# Designing a nanobody against a KTSC domain-containing protein

The surface that this nanobody covers is built from strands and loops, with a short helical stretch. It offers acidic side chains, exposed tyrosines and a loop running through threonine, proline and lysine. It belongs to a KTSC domain-containing protein from Sphingobacteriaceae, and the sequence shown may be one domain of that protein.

Target sequence: MREFKYQLINDPRLFEVSRDINGDDELYSIFDVRLNDSHYEYLYRNNANGEYSTTPKSLFSSLEIDQFKAAIEKELNTEA

Starting nanobody: EVQLVESGGGLVQAGGSLRLSCVASGINARYHYIAWYRQPPGNERDWVATIHLESITYADSVKGRFTVSRDNAKNTLYLQMNSLEPEDTATYYCWDYLRNIWGQGTLVTVSS

Predicted structure:
């Protein structure tokens, strides 16, 4: 997946999303969400069922996670 | 297979110190939200401390006495316990939030 820029609905912030393969394991892929060239949040994709997780201290709401999920899945399918 | 293995527990006098280890395998512990919990005899598990990336938080009851660290090269977490009190007696566990996996635990007994 190529790095891409993404803006949430009704949000002025421009995020940059990339895959961080250093955190990969046999079940999870990790996506680094960056803001202003700095790490902002990780998203964890369960590759068996397509569900996305964060940590308990996540800065994103469930609705924001769903928007990132849709954007990431679109980019993954574009690479296919 | 994903495993968390605690070690370093034992018998120690009040006021003493002990260092626990949690060795992780099958995950890269740096990226995971991992916590130390403890279960006193006959009681529920209590949260002790959490580490994720460089962010560390502590329960009020252990602040200033306990320190968490991680050695990324060894994929290992540490819990340094100082100024131990009899109420610190418990089985200590590490827990990975993402995989919902617990270690087997290591027993710490603090005698007065």
């Amino acid at each position: 997946m190529r790095e891409f820029k993404y803006q949430l609905i009704n949000d002025p912030r421009l995020f940059e999303v990339s895959r961080d393969i250093n955190g990969d394991d046999e079940l999870y892929s990790i996506f680094d969400v960056r803001l202003n060239d700095s790490h902002y949040e990780y998203l964890y994709r369960n590759n068996a069922n397509g569900e996305y997780s964060t940590t308990p201290k996540s800065l994103f709401s469930s609705l924001e996670i769903d928007q990132f999920k849709a954007a990431i899945e679109k980019e993954l399918n574009t690479e296919a | 297979e994903v495993q968390l293995v605690e070690s370093g527990g034992g018998l120690v006098q009040a006021g003493g110190s002990l260092r626990l280890s949690c060795v992780a395998s099958g995950i890269n512990a740096r990226y995971h939200y991992i916590a130390w919990y403890r279960q006193p005899p006959g009681n529920e598990r209590d949260w002790v401390a959490t580490i994720h990336l460089e962010s560390i938080t502590y329960a009020d009851s252990v602040k200033g006495r306990f320190t968490v660290s991680r050695d990324n090269a060894k994929n290992t977490l540490y819990l340094q316990m100082n100024s131990l009190e009899p109420e610190d007696t418990a089985t200590y566990y590490c827990w990975d939030y993402l995989r919902n996996i617990w270690g087997q635990g290591t027993l710490v007994t603090v005698s007065s």

Residues are numbered sequentially along each chain, not by an antibody scheme. Every structure and outcome here is computed, and none rests on a binding measurement.

In the starting model, the nanobody uses all three of its binding loops. CDR1 supplies Asn28, Tyr31 and Tyr33, CDR2 supplies His52 and Leu53, and CDR3 supplies Tyr97, Leu98 and Arg99. Each design is made from the current lead, the best sequence up to that point, and compared with it.

## 1. Position 52

The first design has phenylalanine in place of the nanobody's His52, in CDR2. Predicted affinity is higher, and this becomes the current lead.

Histidine forms a hydrogen bond with target Tyr44 and rests against target Thr55. Phenylalanine gives up the bond but keeps the threonine contact, while the binder's Tyr33 now reaches target Lys57. A nonpolar ring may suit this site because it is easier to withdraw from water than histidine.

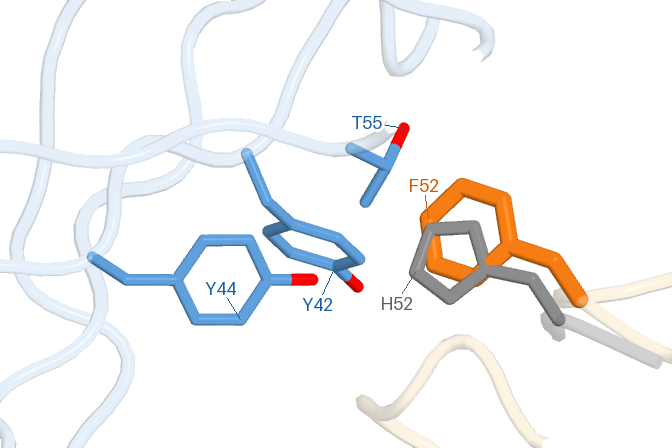
Phenylalanine in place of binder His52, with the old side chain gray, the new one orange, and target Tyr42, Tyr44 and Thr55 blue. Throughout, dashed lines are the polar contacts of just the one model drawn; the text goes by what most predictions agree on, which may be fewer bonds.

## 2. Positions 52 and 97

This design combines tyrosine in place of binder Phe52 with isoleucine in place of Tyr97, in CDR3. Computed binding goes down sharply, so neither is kept.

In the lead, both rings lie against target Thr55, and Tyr97 also meets target Pro56. The variant cannot be placed reliably on the target. The added hydroxyl or the lost ring could be responsible, but the pair does not separate them.

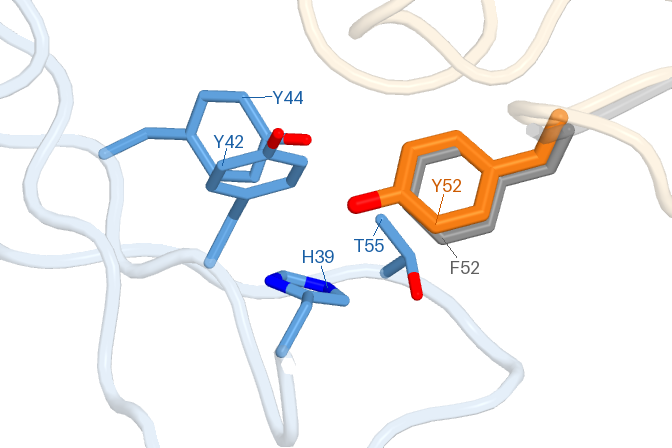
Tyrosine in place of binder Phe52, laid onto the earlier design's pose beside target His39, Tyr42, Tyr44 and Thr55.

## 3. Positions 26 and 31

CDR1 receives alanine in place of Gly26 and phenylalanine in place of Tyr31. The pair is predicted to be strongly deleterious and is dropped.

Binder position 26 only grazes the target with either residue. Binder Tyr31, however, nestles among target Asp20, Asn22, Gly23, Ile30 and Tyr42, hydrogen bonding to Asp20 and, through its backbone, to Tyr44. Phenylalanine loses the Asp20 bond and the Asn22 contact. Binder Tyr33 also leaves target Lys57, and binder Tyr97 leaves target Thr55. The missing hydroxyl is a plausible cause, although replacing glycine may also strain the loop.

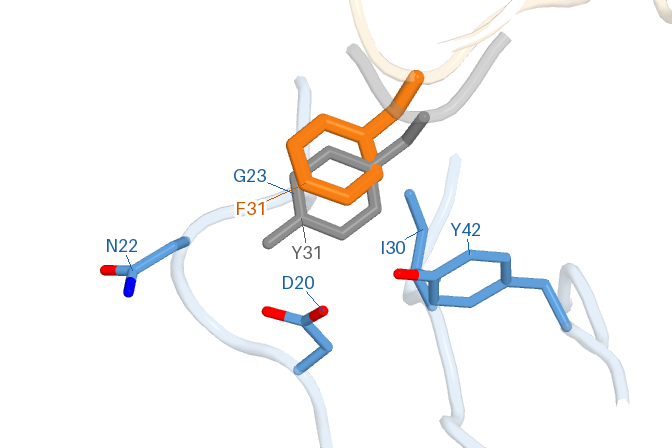
Phenylalanine in place of binder Tyr31, among target Asp20, Asn22, Gly23, Ile30 and Tyr42.

## 4. Position 52

With asparagine in place of binder Phe52, predicted affinity is lower. The lead keeps its phenylalanine.

The small amide only brushes target Thr55, and binder Tyr33 loses target Lys57. A new contact between binder Leu53 and target His39 apparently does not compensate. Like the histidine comparison, this suggests that nonpolar bulk serves position 52 better than hydrogen-bonding ability.

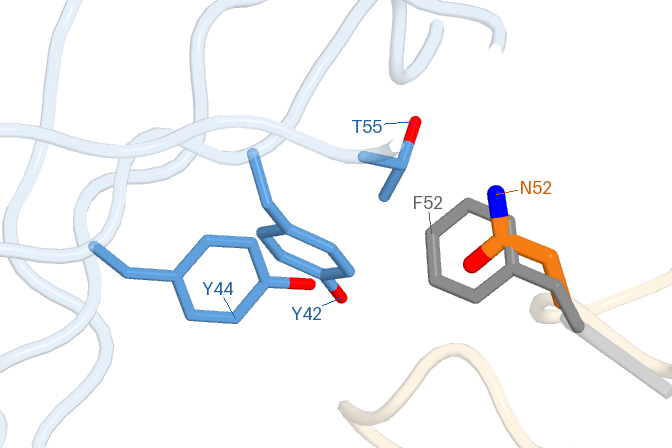
Asparagine in place of binder Phe52, near target Tyr42, Tyr44 and Thr55.

## 5. Positions 55 and 57

CDR2 takes aspartate in place of both Ser55 and Thr57. Together they are predicted to improve binding, and both pass into the new lead.

Binder Ser55 hydrogen bonds to target Lys57, whereas Asp55 makes only marginal contact. At binder position 57 the trend reverses: threonine scarcely meets the lysine, but aspartate forms a salt bridge with it. Binder Phe52 gains contact with the lysine too. Negative charge complements this part of the target, though neither mutation can be credited alone.

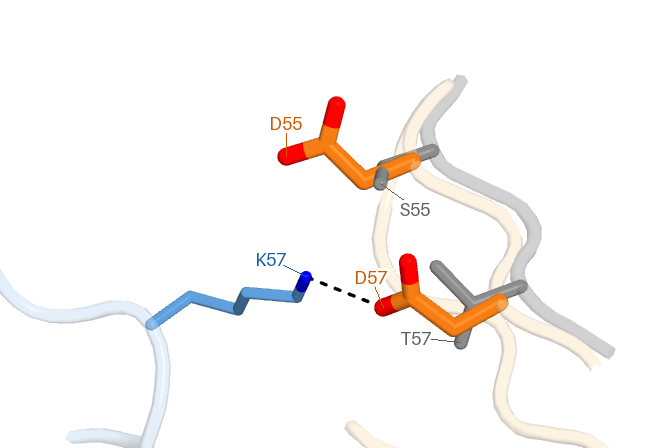
Aspartates in place of binder Ser55 and Thr57, beside target Lys57.

## 6. Positions 31 and 98

Phenylalanine in place of binder Tyr31 is now paired with methionine in place of Leu98, in CDR3. Predicted affinity is much lower, and the lead stands.

In the lead, Leu98 sits against target Tyr28 and Tyr44. The variant yields no dependable model of the complex. Both designs with Phe31 fare badly, which points toward the lost bond to target Asp20, but each carries a second mutation.

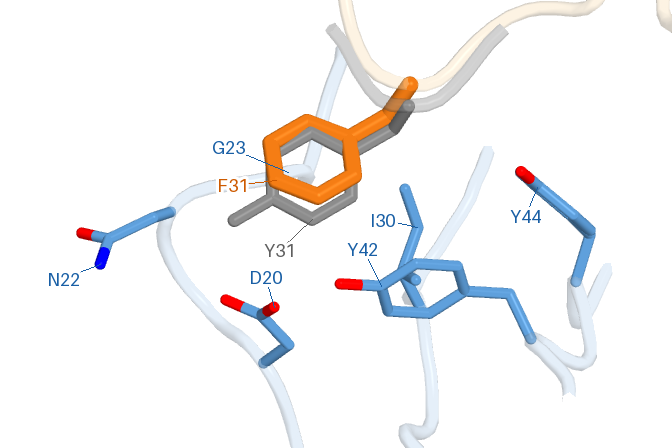
Phenylalanine in place of binder Tyr31, with target Asp20, Asn22, Gly23, Ile30, Tyr42 and Tyr44.

## 7. Positions 28 and 97

Here the binder has tyrosine in place of Asn28 and lysine in place of Tyr97. The combination is predicted to impair binding severely and is set aside.

Binder Asn28 normally hydrogen bonds to the backbone of target Asn22, a role that a bulky ring may be unable to fill. Lysine replaces the flat face against target Thr55 and Pro56 with a flexible, charged chain. The variant's position is too uncertain to show which matters more.

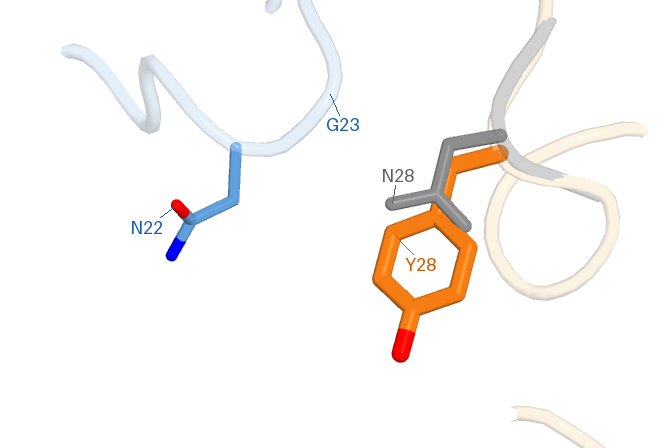
Tyrosine in place of binder Asn28, laid onto the earlier design's pose beside target Asn22 and Gly23.

## 8. Position 31

The only mutation is tryptophan in place of binder Tyr31. Computed binding goes down steeply, and tyrosine stays.

Tryptophan retains the tyrosine's contacts, including the bond to target Asp20, and adds a hydrogen bond to target Tyr42. Elsewhere, binder Phe52 loses target Lys57. These changes hardly explain so large a drop. Perhaps the larger ring fits less comfortably; in any case, an extra hydrogen bond does not guarantee a better design.

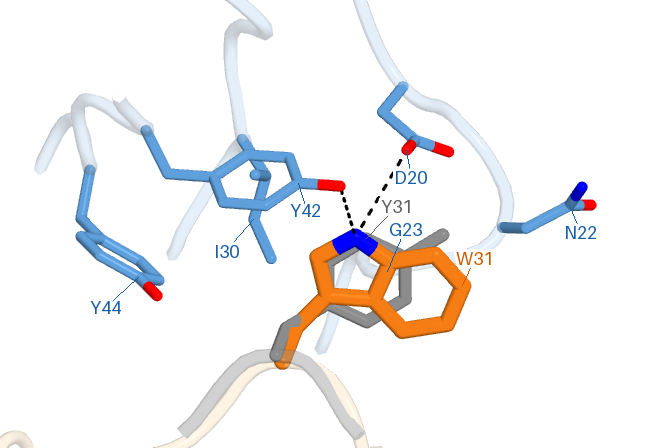
Tryptophan in place of binder Tyr31, among target Asp20, Asn22, Gly23, Ile30, Tyr42 and Tyr44.

## 9. Position 33

Lysine in place of the binder's Tyr33, in CDR1, is predicted to be highly deleterious. It is not retained.

The tyrosine spans target Thr55, Pro56 and Lys57, and with lysine there, no convincing complex emerges. Aromatic rings stack well against proline. Lysine probably forfeits that fit while bringing positive charge close to the target's own lysine.

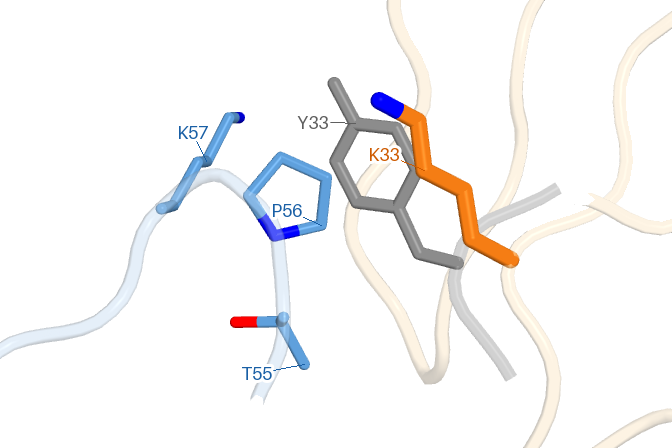
Lysine in place of binder Tyr33, beside target Thr55, Pro56 and Lys57.

## 10. Positions 33 and 52

The binder next carries arginine in place of Tyr33 and valine in place of Phe52. Predicted affinity is far lower, leaving the lead unchanged.

Both original rings touch target Thr55 and Lys57, and the variant has no well-defined placement. Arginine may repeat the charge problem proposed for lysine, while valine offers less reach than phenylalanine. Their separate effects are unknown.

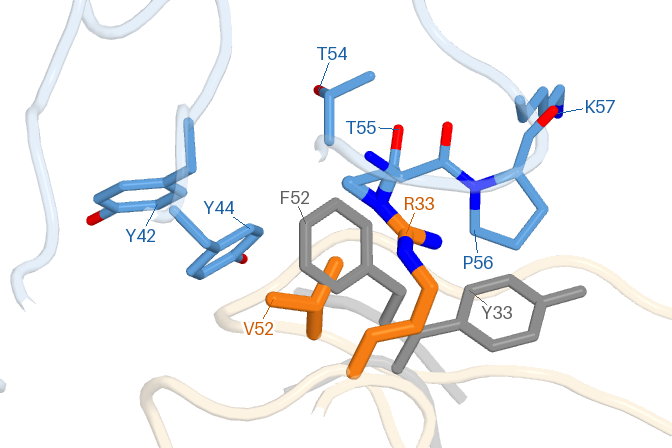
Arginine in place of binder Tyr33 and valine in place of Phe52, near target Tyr42, Tyr44 and Thr54 through Lys57.

## 11. Position 97

When the binder has serine in place of Tyr97, computed binding goes down by a wide margin. The lead keeps tyrosine.

Serine loses target Thr55 and only skims target Pro56. Binder Tyr33 also slips off Thr55, and binder Phe52 off target Lys57. The tyrosine thus appears both to cover the target loop and to help seat the other rings against it.

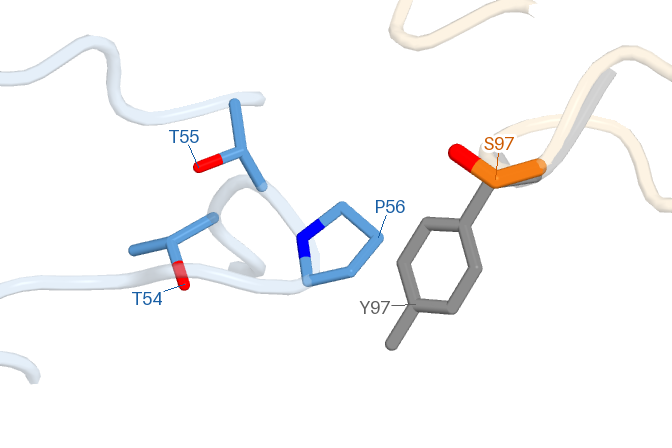
Serine in place of binder Tyr97, near target Thr54, Thr55 and Pro56.

## 12. Positions 57 and 99

This design has threonine in place of binder Asp57 and lysine in place of Arg99, in CDR3. It is predicted to impair binding greatly and is discarded.

Threonine gives up the salt bridge to target Lys57, and binder Phe52 loses that residue as well. Binder Lys99 preserves arginine's salt bridge to target Asp25 and its contact with target Tyr28, but misses target Leu27. Arginine's broad, flat tip may therefore supply more than charge, although the two losses cannot be weighed separately.

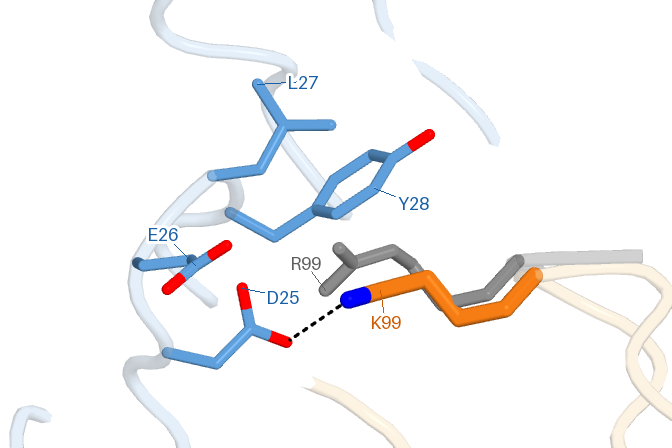
Lysine in place of binder Arg99, with target Asp25, Glu26, Leu27 and Tyr28.

## 13. Positions 33 and 57

Threonine stands in place of both Tyr33 and Asp57 of the binder. Predicted affinity is lower, and neither mutation is carried forward.

Binder Thr33 keeps only target Pro56, and binder Thr57 makes no lasting contact. Binder Phe52 loses target Lys57, and binder Tyr97 loses target Thr55. The decline is milder than with lysine at position 33, suggesting that a small neutral residue is less disruptive there than a positive one.

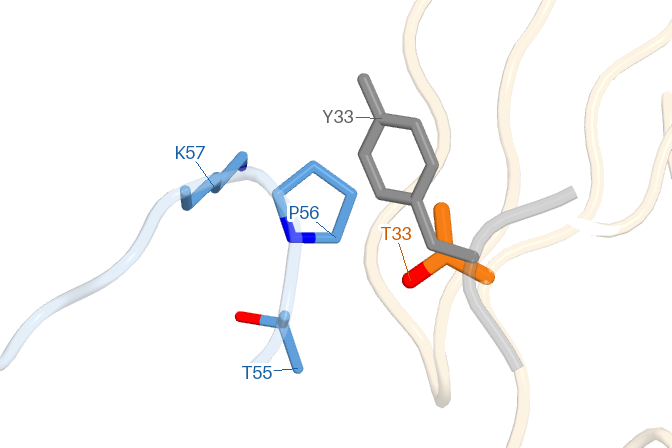
Threonine in place of binder Tyr33, beside target Thr55, Pro56 and Lys57.

## 14. Positions 52 and 97

Leucine in place of binder Phe52, together with asparagine in place of Tyr97, is predicted to be deleterious. The lead remains as it is.

Leucine keeps target Thr55 but not Lys57, and asparagine keeps target Pro56 but not Thr55. Each covers less of the loop than the ring it replaces. Those partial contacts may explain why the penalty is smaller than for serine at position 97.

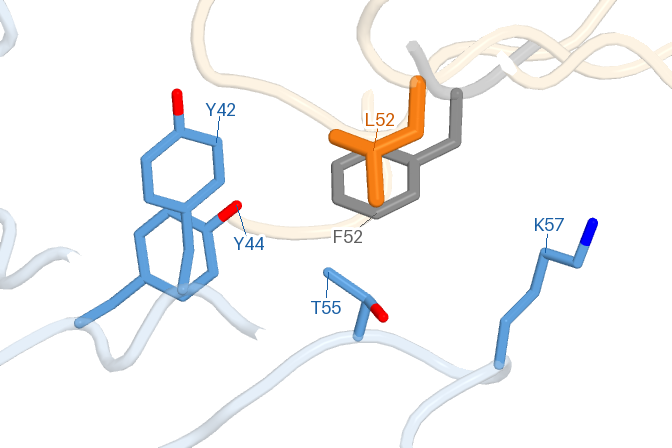
Leucine in place of binder Phe52, near target Tyr42, Tyr44, Thr55 and Lys57.

## 15. Position 57

With tyrosine in place of binder Asp57, computed binding goes down. Aspartate is retained.

The ring lies against target Lys57 but cannot form a salt bridge, and binder Tyr33 and Phe52 both lose contact with that lysine. This single mutation supports the inference that the carboxylate helps hold the lysine where the rings can reach it.

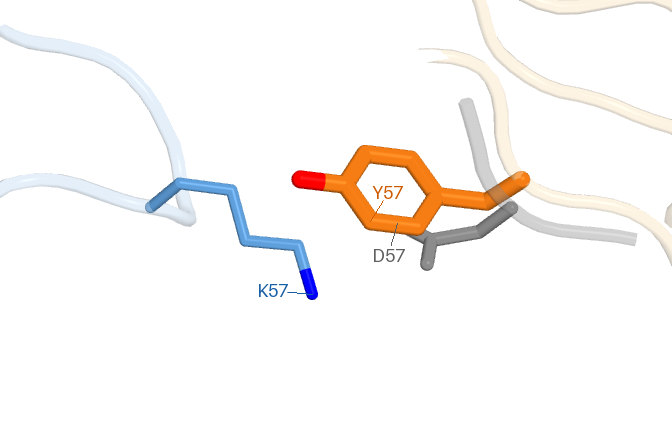
Tyrosine in place of binder Asp57, beside target Lys57.

## 16. Positions 30 and 33

CDR1 now has proline in place of Arg30 and arginine in place of Tyr33. Predicted affinity is much lower, so the lead is unchanged.

Binder Arg30 has only a glancing contact with target Tyr42, whereas binder Tyr33 covers target Thr55 through Lys57. The variant's placement is unresolved. Proline could distort the loop, but the result also matches the other designs with positive charge at position 33.

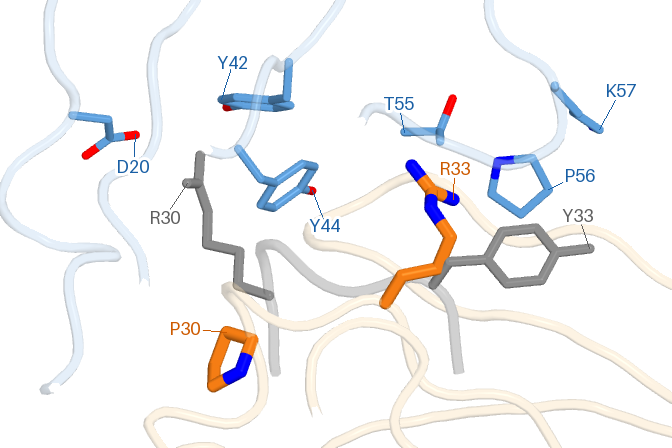
Arginine in place of binder Tyr33 and proline in place of Arg30, with target Asp20, Tyr42, Tyr44, Thr55, Pro56 and Lys57.

## The resulting nanobody

The best sequence is design 5, with phenylalanine in place of His52 and aspartate in place of Ser55 and Thr57. Its predicted affinity is much higher than that of the starting nanobody, and its interface is modelled with confidence.

Final sequence: EVQLVESGGGLVQAGGSLRLSCVASGINARYHYIAWYRQPPGNERDWVATIFLEDIDYADSVKGRFTVSRDNAKNTLYLQMNSLEPEDTATYYCWDYLRNIWGQGTLVTVSS

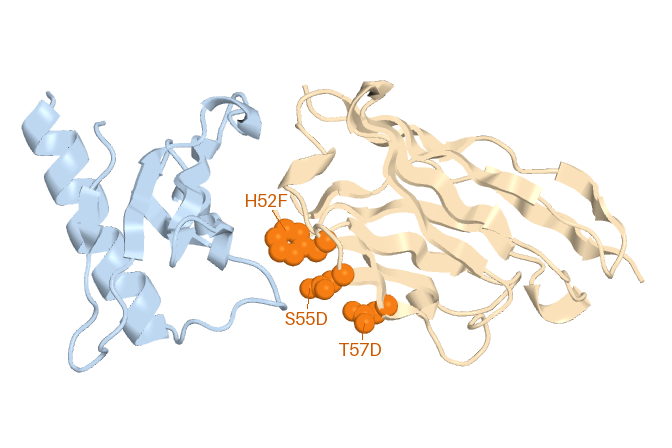
The final complex, with the target pale blue, the binder pale orange and the side chains that differ from the start as orange spheres.

## What this target wants from a binder

The predictions favor aromatic rings around the target's Thr55–Pro56–Lys57 loop: tyrosine at binder positions 33 and 97, and phenylalanine at 52. They also favor aspartate at binder position 57, paired with target Lys57. Binder Asp55 accompanies it, but its own value is untested.

Beside target Asp20, the preferred residue is binder Tyr31, which combines a compact ring with a hydrogen-bonding hydroxyl. The best model also keeps binder Asn28 against the backbone of target Asn22, binder Leu53 and Leu98 against the target's tyrosines, and binder Arg99 paired with target Asp25. None of these is changed alone, so their requirements are less certain.

The predictions argue against positive charge at binder position 33, small polar residues at 52 or 97, and loss of the negative charge at 57. At position 31 they disfavor tryptophan and, less conclusively, phenylalanine.